# Antibody Fv variants against a Carboxydocella molybdate transport system regulatory protein

Target sequence (residues written without a prefix): MEVRWKAWLVYDDKAVGGSGLCALLKAIQQYGSLNQAAQKLGISYRQAWGRLRKAEAVLQRELVYKQTGGENGGGMSLTGDGERLLLFFEQMTAEINAVVSYWQQRKPF

Starting Fv (heavy chain H: and light chain L:, each numbered sequentially): VH: QVQLQESGPGLVAPSQSLSITCTVSGFSLTDNPVNWVRQPPGKGLEWLGMILILGFTNYNSALKSRLSISKDNSKSQVFLKMNSLHTDDTARYYCARAIFSSADYWGQGTTLTVSS VL: DIVLTQSPASLSASVGETVTITCRASGNIDADLAWYQQKQGKSPQLLVYYARKLKDGVPSRFSGSGSGTQYSLKINSLQPDDFGSYYCQHGSYSYSTFGGGTKLEIK

Folding the sequences together gives this model.
């Protein structure tokens, strides 16, 4: 028997996203490209874009900058709000995982 | 203006215990985890452990039986304790603020010498 | 447990040269890798996190790259202030480990 958990973020009773959104933000920060981030996650470019736009629309905040232009300057990066959201989710996840680890050792089976 | 500062005993005999205090300013211990890292003279960095925002701890598995990390949020202090010291524990000891599983601000470090 | 292997252990270069330092992980670390600079007698300073993201205030002549198990730090147009030791680090909030370091010396 194994303990697992799931969390998702909500604003005004509308879903912003959960671990899937945060994995996408992390991959964008790592690769600087929505296409490469989508490939890493095994989703289409359209699915990744839709996930971002939905979250931004619910939050009324930009989470990413879309960069166009010259060599090495194109792609995508996180805004300050995007970085704060990613940090929040990662720190919360680490704390929850510590609680889950405690209870994993106390399973009845 | 984020600052961390370590304070420790300097010299300790073998088999005794080490106690180091990290005093932080410019951020709250309720906002960031804190790492402990050491560096023996002329050698590389070795992670010792960390204390999370809610007080959960994680340790270097090779040293876990000898380490204890705790904190006092109201005093802005993090504590490292290490038992059963050997001369191999001679090192500079750092505390460092955690961010994105990295360490973005470091104290100046405090030197511990373990010698008879 | 993940082991990080840095190479080279030491490197001599002249001002204006471009150098690359590598860090190999014993297993996939999924770009959870940071780079630090440590000057003689000083504390480490974070340069790069998430393999590629420059910390604010770090000159753009530093760049990180890599994925999976292979990562690199590149320093273009070396300046006198760039000489010192460099460390890679992998972490996950539950553990952390450092590479063995690379000493970059002026030729």
């Amino acid at each position: 028997m194994e303990v697992r958990w799931k969390a998702w973020l909500v604003y005004d009773d509308k879903a912003v996203g959960g671990s899937g959104l945060c994995a996408l933000l992390k991959a964008i920060q790592q690769y600087g490209s929505l296409n490469q981030a989508a490939q890493k996650l095994g989703i289409s470019y359209r699915q990744a874009w839709g996930r971002l736009r939905k979250a931004e629309a619910v939050l009324q905040r930009e989470l990413v900058y879309k960069q166009t232009g010259g060599e090495n300057g194109g792609g995508m990066s996180l805004t300050g709000d995007g970085e704060r959201l990613l940090l929040f989710f990662e720190q919360m996840t680490a704390e929850i995982n510590a609680v889950v680890s405690y209870w994993q050792q106390r399973k009845p089976f | 203006q984020v600052q961390l500062q370590e304070s420790g005993p300097g010299l300790v005999a073998p088999s005794q215990s080490l106690s180091i205090t990290c005093t932080v300013s410019g951020f709250s211990l309720t906002d960031n985890p804190v790492n402990w890292v050491r560096q023996p003279p002329g050698k590389g960095l070795e992670w010792l452990g960390m204390i999370l925002i809610l007080g959960f701890t994680n340790y270097n598995s090779a040293l876990k039986s000898r380490l204890s990390i705790s904190k006092d949020n109201s005093k802005s202090q993090v504590f490292l304790k290490m038992n059963s010291l050997h001369t191999d524990d001679t090192a500079r000891y750092y505390c460092a603020r955690a961010i994105f599983s990295s360490a973005d601000y470091w104290g100046q470090g405090t030197t511990l010498t373990v010698s008879s | 447990d993940i082991v990080l292997t840095q190479s080279p252990a030491s490197l001599s270069a002249s001002v204006g040269e471009t150098v690359t330092i590598t860090c190999r992980a014993s297993g996939n670390i999924d770009a959870d890798l940071a780079w630090y600079q440590q000057k003689q007698g000083k504390s480490p300073q974070l340069l790069v996190y998430y393999a590629r993201k420059l910390k604010d205030g770090v000159p753009s002549r530093f760049s990180g790259s890599g994925s999976g198990t292979q990562y690199s730090l590149k320093i273009n147009s070396l300046q006198p202030d760039d000489f010192g030791s460099y460390y890679c680090q992998h972490g996950s909030y539950s553990y952390s480990t450092f590479g063995g370091g690379t000493k970059l010396e002026i030729k």

All structures and outcomes here are model predictions, and none has been checked by experiment.

## Contact loops of both chains

Variant 1 combines H:P33->V, H:L54->F, H:F56->Y and H:I99->F, and gives a large predicted loss against the starting design. Originally, H:P33 grazes Q91, H:L54 lies against E95 and forms a backbone hydrogen bond to it, H:F56 covers A98 and V99, and H:I99 meets L87. The variant has no reliable binding pose. Added bulk may crowd this helical surface, but the changes cannot be separated.

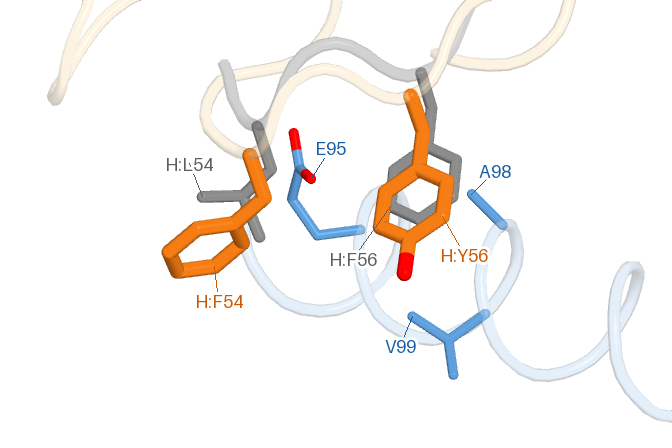
H:F56->Y and H:L54->F beside E95, A98 and V99, with old side chains in gray, new ones in orange and target residues in blue. In every panel, a dashed line is a polar contact in that particular model; a bond that most other predictions lack is treated as absent in the text.

Variant 2 introduces H:D31->F, L:D30->W, L:Y50->K and L:R52->Y, and is predicted to be strongly deleterious. H:D31 only brushes Q91, but the other original residues do more: L:D30 forms a salt bridge with K40, L:Y50 contacts K26, Q29 and L86 while hydrogen bonding to E90, and L:R52 bonds to the Q30 backbone. No dependable complex emerges, plausibly because tryptophan cannot pair with K40 and lysine brings positive charge near K26.

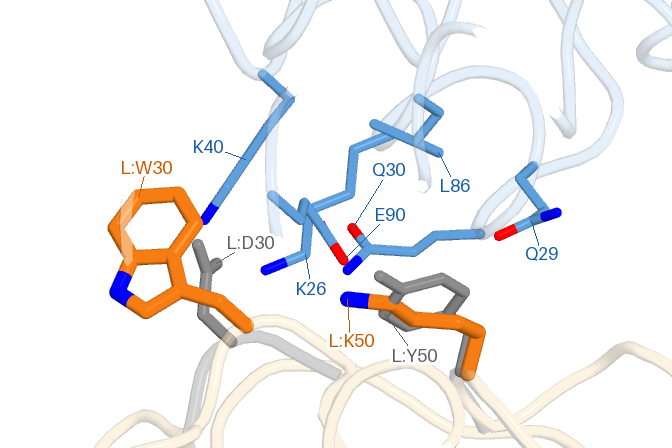
L:D30->W and L:Y50->K, overlaid on the earlier pose, with K26, Q29, Q30, K40, L86 and E90.

## CDR-L3 and the heavy chain around A94

Variant 3, with H:S101->H and L:Y93->D, outperforms the starting design in silico. In CDR-L3, the tyrosine rests against Q91 and A94, whereas the aspartate keeps A94 and hydrogen bonds to N97. A short acceptor may suit that amide better than a ring does. H:H101 lightly touches E90, where serine has no steady contact. Elsewhere, L:K53 trades its E83 salt bridge for contact with Q29. Both changes are carried forward in the best design so far.

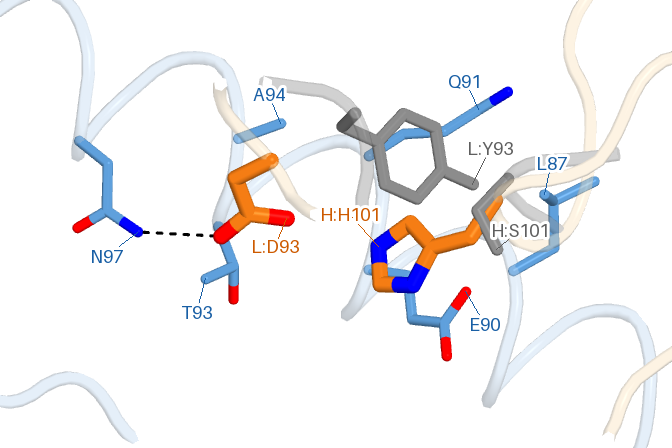
L:Y93->D and H:S101->H among L87, E90, Q91, T93, A94 and N97.

Variant 4 makes H:H101->F and L:D93->P, for a large predicted loss. Its placement on the target is uncertain. Proline cannot reproduce the aspartate's bond to N97 and constrains the loop, while phenylalanine removes a polar group near E90; either could contribute.

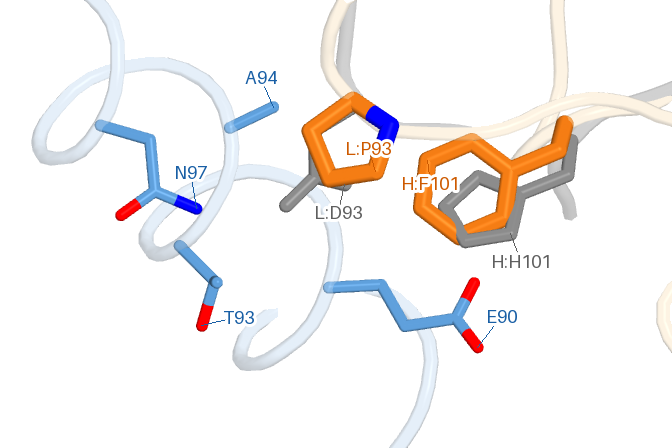
L:D93->P and H:H101->F, superposed on the earlier pose, near E90, T93, A94 and N97.

Variant 5 pairs H:L52->K with L:Y49->S and falls far below the best design so far in silico. H:L52 in CDR-H2 sits against E95, and the framework residue L:Y49 skims Q29 and E83. Although lysine could in principle pair with E95, no credible pose results. Losing the bulk of the leucine or the tyrosine may leave neighboring residues poorly supported.

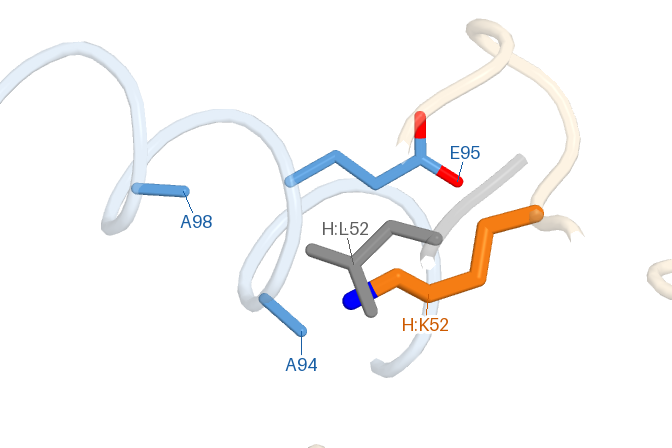
H:L52->K next to A94, E95 and A98.

Variant 6, carrying H:L52->V and L:D93->N, is also predicted to be strongly deleterious. Valine shortens the side chain that meets E95, and asparagine removes the charge facing N97 but can still hydrogen bond. The earlier contacts do not explain why such mild changes leave the pose unresolved.

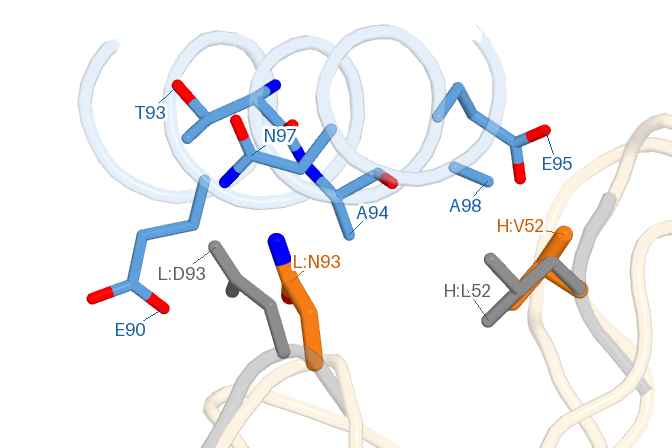
L:D93->N and H:L52->V, placed on the earlier pose, with E90, T93, A94, E95, N97 and A98.

## Heavy-chain loops along the L87 to V99 helix

Variant 7 applies H:P33->L and H:F100->L, and underperforms by a wide margin in silico. In CDR-H3, H:L100 retains the phenylalanine's contact with L87 but not with L86, while the faint contact at H:33 moves from Q91 to E95. H:F56 gains Y102 and L:K53 regains its E83 salt bridge, but backbone hydrogen bonds from H:D31 to Q91 and from L:D30 to Q30 disappear. This suggests a shift across the whole interface, possibly because CDR-H1 loses its rigid proline.

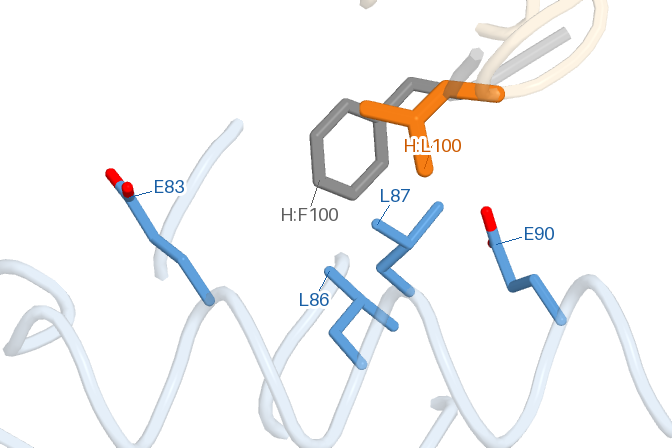
H:F100->L beside E83, L86, L87 and E90.

Variant 8 combines H:P33->S, H:I53->V, H:L54->I and L:Y49->W, giving a large predicted loss. In the best design so far, H:I53 contacts Q91, and both it and H:L54 hydrogen bond to E95 through their backbones. Such bonds depend on loop shape, which even similar side chains might disturb. The variant cannot be placed reliably, and the changes at the lightly engaged H:P33 and L:Y49 could also be responsible.

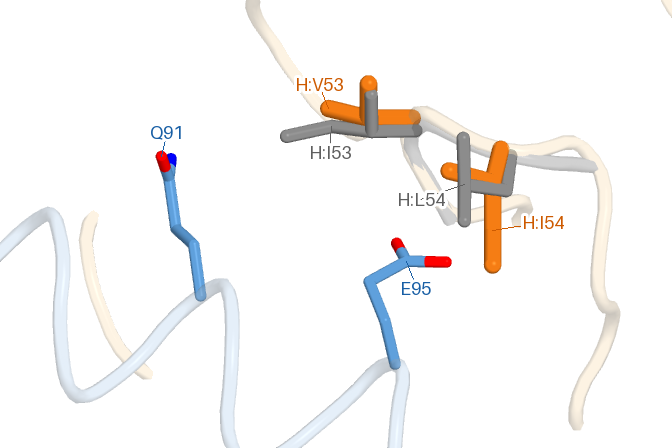
H:I53->V and H:L54->I, overlaid on the earlier pose, with Q91 and E95.

For variant 9, the changes are H:F56->P, H:A98->N, H:F100->Y and L:A31->S, and the predicted effect is strongly deleterious. No trustworthy pose is found. Proline removes the ring covering the target's A98 and V99, tyrosine adds a hydroxyl near L86 and L87, and serine replaces the alanine against Q30. H:A98 has no steady contact to lose. Poorer nonpolar packing is a possible cause.

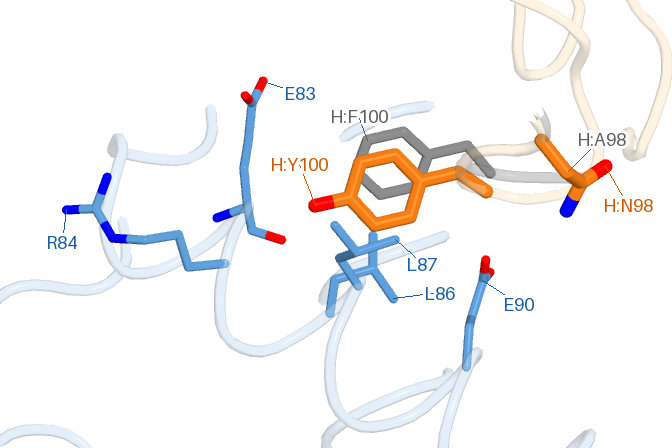
H:F100->Y and H:A98->N, superposed on the earlier pose, near E83, R84, L86, L87 and E90.

## CDR-L2 and neighboring heavy-chain loops

Variant 10 makes L:Y49->L and L:Y50->F, and underperforms in silico. L:Y50 spans K26, Q29, Q30 and L86 and hydrogen bonds to E90, whereas phenylalanine keeps only Q29. L:L49 loses the light contacts with Q29 and E83. H:F100 gains contact with E90, but L:R52 no longer rests on Q30. The L:Y50 hydroxyl may anchor its ring between the target helices, although its effect is not isolated.

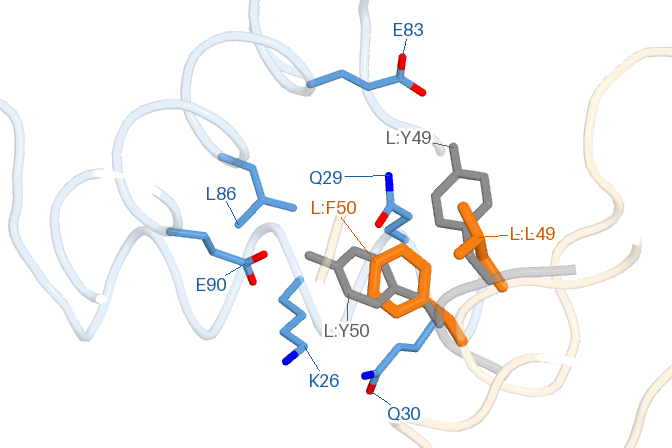
L:Y50->F and L:Y49->L with K26, Q29, Q30, E83, L86 and E90.

Variant 11 brings together H:L52->I, H:I53->W, H:F56->Y and L:Y50->I, with a large predicted loss. The complex is poorly defined. Isoleucine at L:50 offers neither the ring nor the hydroxyl for E90, and the heavy-chain changes reshape CDR-H2 where it meets Q91, E95, A98 and V99. Either region could account for the result.

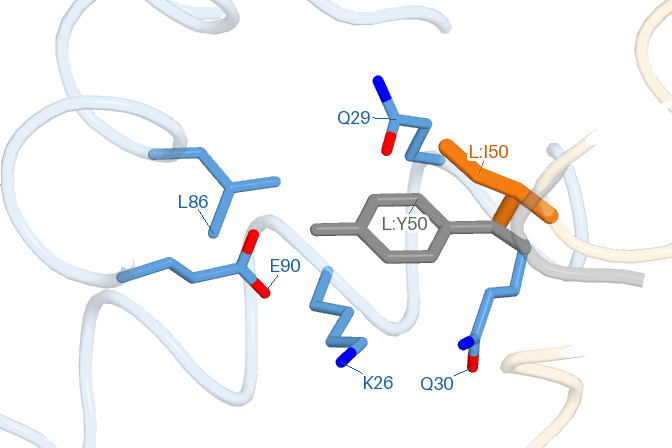
L:Y50->I facing K26, Q29, Q30, L86 and E90.

Variant 12, with H:F100->V, L:A51->V, L:K53->R and L:Y95->H, is predicted to be beneficial. L:R53 keeps the lysine's contact with Q29 and adds a salt bridge to E83, perhaps through its longer reach. L:V51 meets Q30, which alanine does not steadily touch. H:V100 holds L87 but gives up L86, so that lost contact alone is unlikely to explain variant 7. Neither residue at L:95 engages the target steadily.

Elsewhere, H:I53 settles against E95, L:A31 reaches K26, and L:G66 forms a backbone hydrogen bond to Q30 as L:D30 and L:R52 lose their bonds to it. No single change can be credited, and all are carried forward in the best design so far.

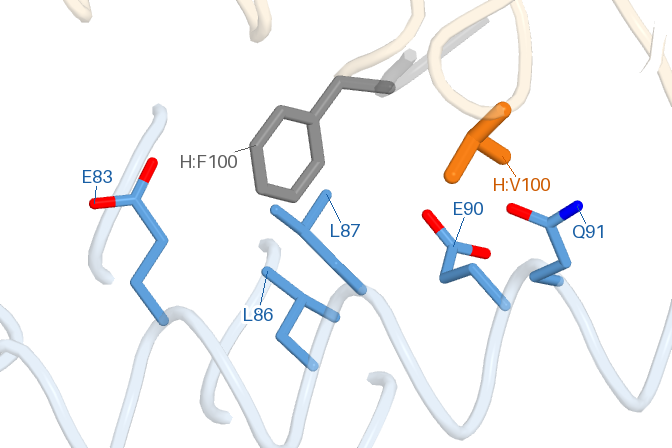
H:F100->V among E83, L86, L87, E90 and Q91.

## CDR-L1 and other contact loops

Variant 13 introduces H:V100->L and L:A31->L, and is predicted to be strongly deleterious. H:V100 contacts L87, and L:A31 fits against K26 and Q30. With both enlarged, no reliable pose remains. Leucine may overfill the space at L:31, although leucine at H:100 also accompanies the loss in variant 7.

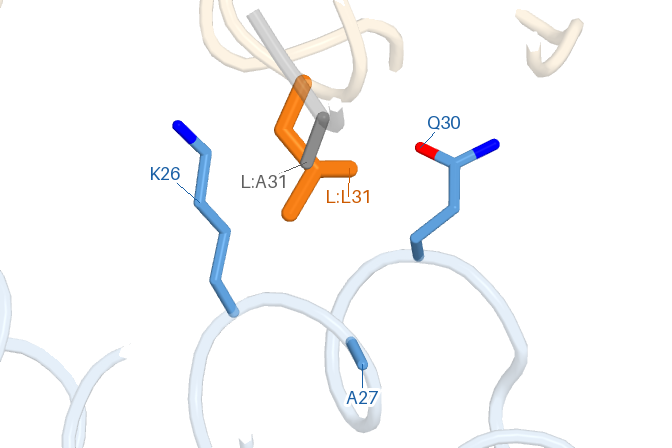
L:A31->L beside K26, A27 and Q30.

Variant 14 combines H:D31->Q, L:D30->W, L:D32->E and L:R53->L, for a large predicted loss. H:D31 merely grazes Q91, but L:D30 and L:R53 form salt bridges with K40 and E83 that their replacements cannot make. L:D32 pairs with K26 while lying near the like-charged E90, and a longer glutamate might worsen that repulsion. The pose is again indeterminate.

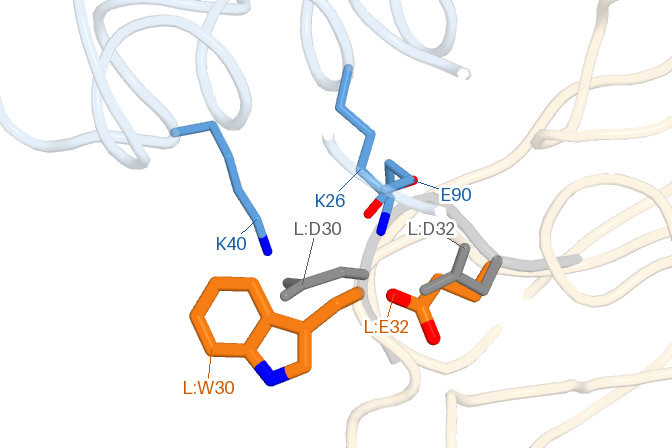
L:D30->W and L:D32->E, placed on the earlier pose, with K26, K40 and E90.

Variant 15, with H:L54->R and L:D93->I, underperforms the best design so far in silico. H:R54 preserves the backbone bond to E95 but loses the leucine's packing and forms no salt bridge. L:I93 touches A94 and N97 without the aspartate's hydrogen bond. Nonpolar contact may be a poor substitute for that bond, though either change could drive the loss.

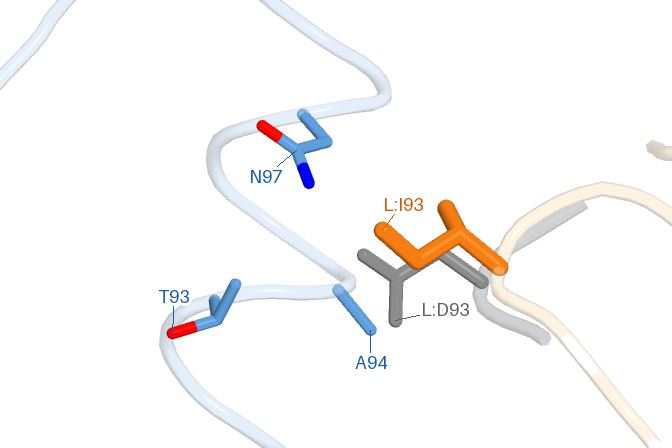
L:D93->I next to T93, A94 and N97.

## The complete interface

Variant 12 is the best design overall. It far outperforms the starting design in silico, with a moderately confident predicted interface.

Final Fv: VH: QVQLQESGPGLVAPSQSLSITCTVSGFSLTDNPVNWVRQPPGKGLEWLGMILILGFTNYNSALKSRLSISKDNSKSQVFLKMNSLHTDDTARYYCARAIVHSADYWGQGTTLTVSS VL: DIVLTQSPASLSASVGETVTITCRASGNIDADLAWYQQKQGKSPQLLVYYVRRLKDGVPSRFSGSGSGTQYSLKINSLQPDDFGSYYCQHGSDSHSTFGGGTKLEIK

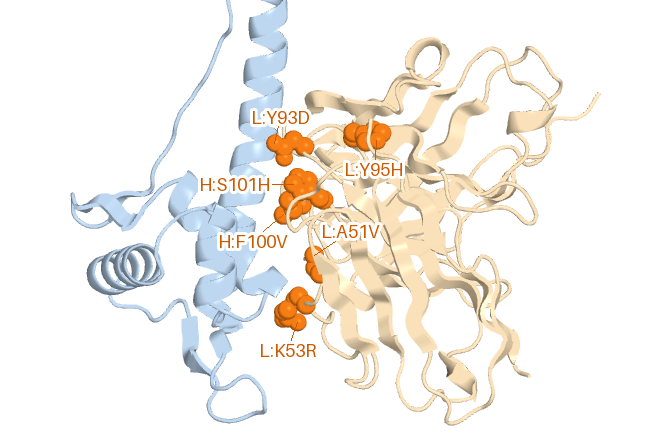
The whole final complex, with the target in pale blue, the binder in pale orange and side chains that differ from the start as orange spheres.

On the heavy chain, the predictions favor nonpolar side chains along the target helix: H:P33 at Q91, H:I53 and H:L54 with their backbone bonds to E95, H:F56 over the target's A98 and V99, and H:I99 and H:V100 at L87. On the light chain, they favor tyrosine at L:50, reaching from K26 and Q29 to L86, L87 and E90. Around it lie matched charges, with L:D30 at K40, L:D32 at K26 and L:R53 at E83. Compact L:A31 and L:V51 fit against Q30, L:R52 follows Q29 to Y31, and L:D93 supplies an acceptor for N97.

The predictions disfavor variants that replace L:Y50 or L:D93, strip the light chain's salt bridges, enlarge L:A31, or alter H:P33 or the CDR-H2 contact residues, even conservatively. Because every variant carries several changes, these preferences are inferred from combinations rather than established for individual positions.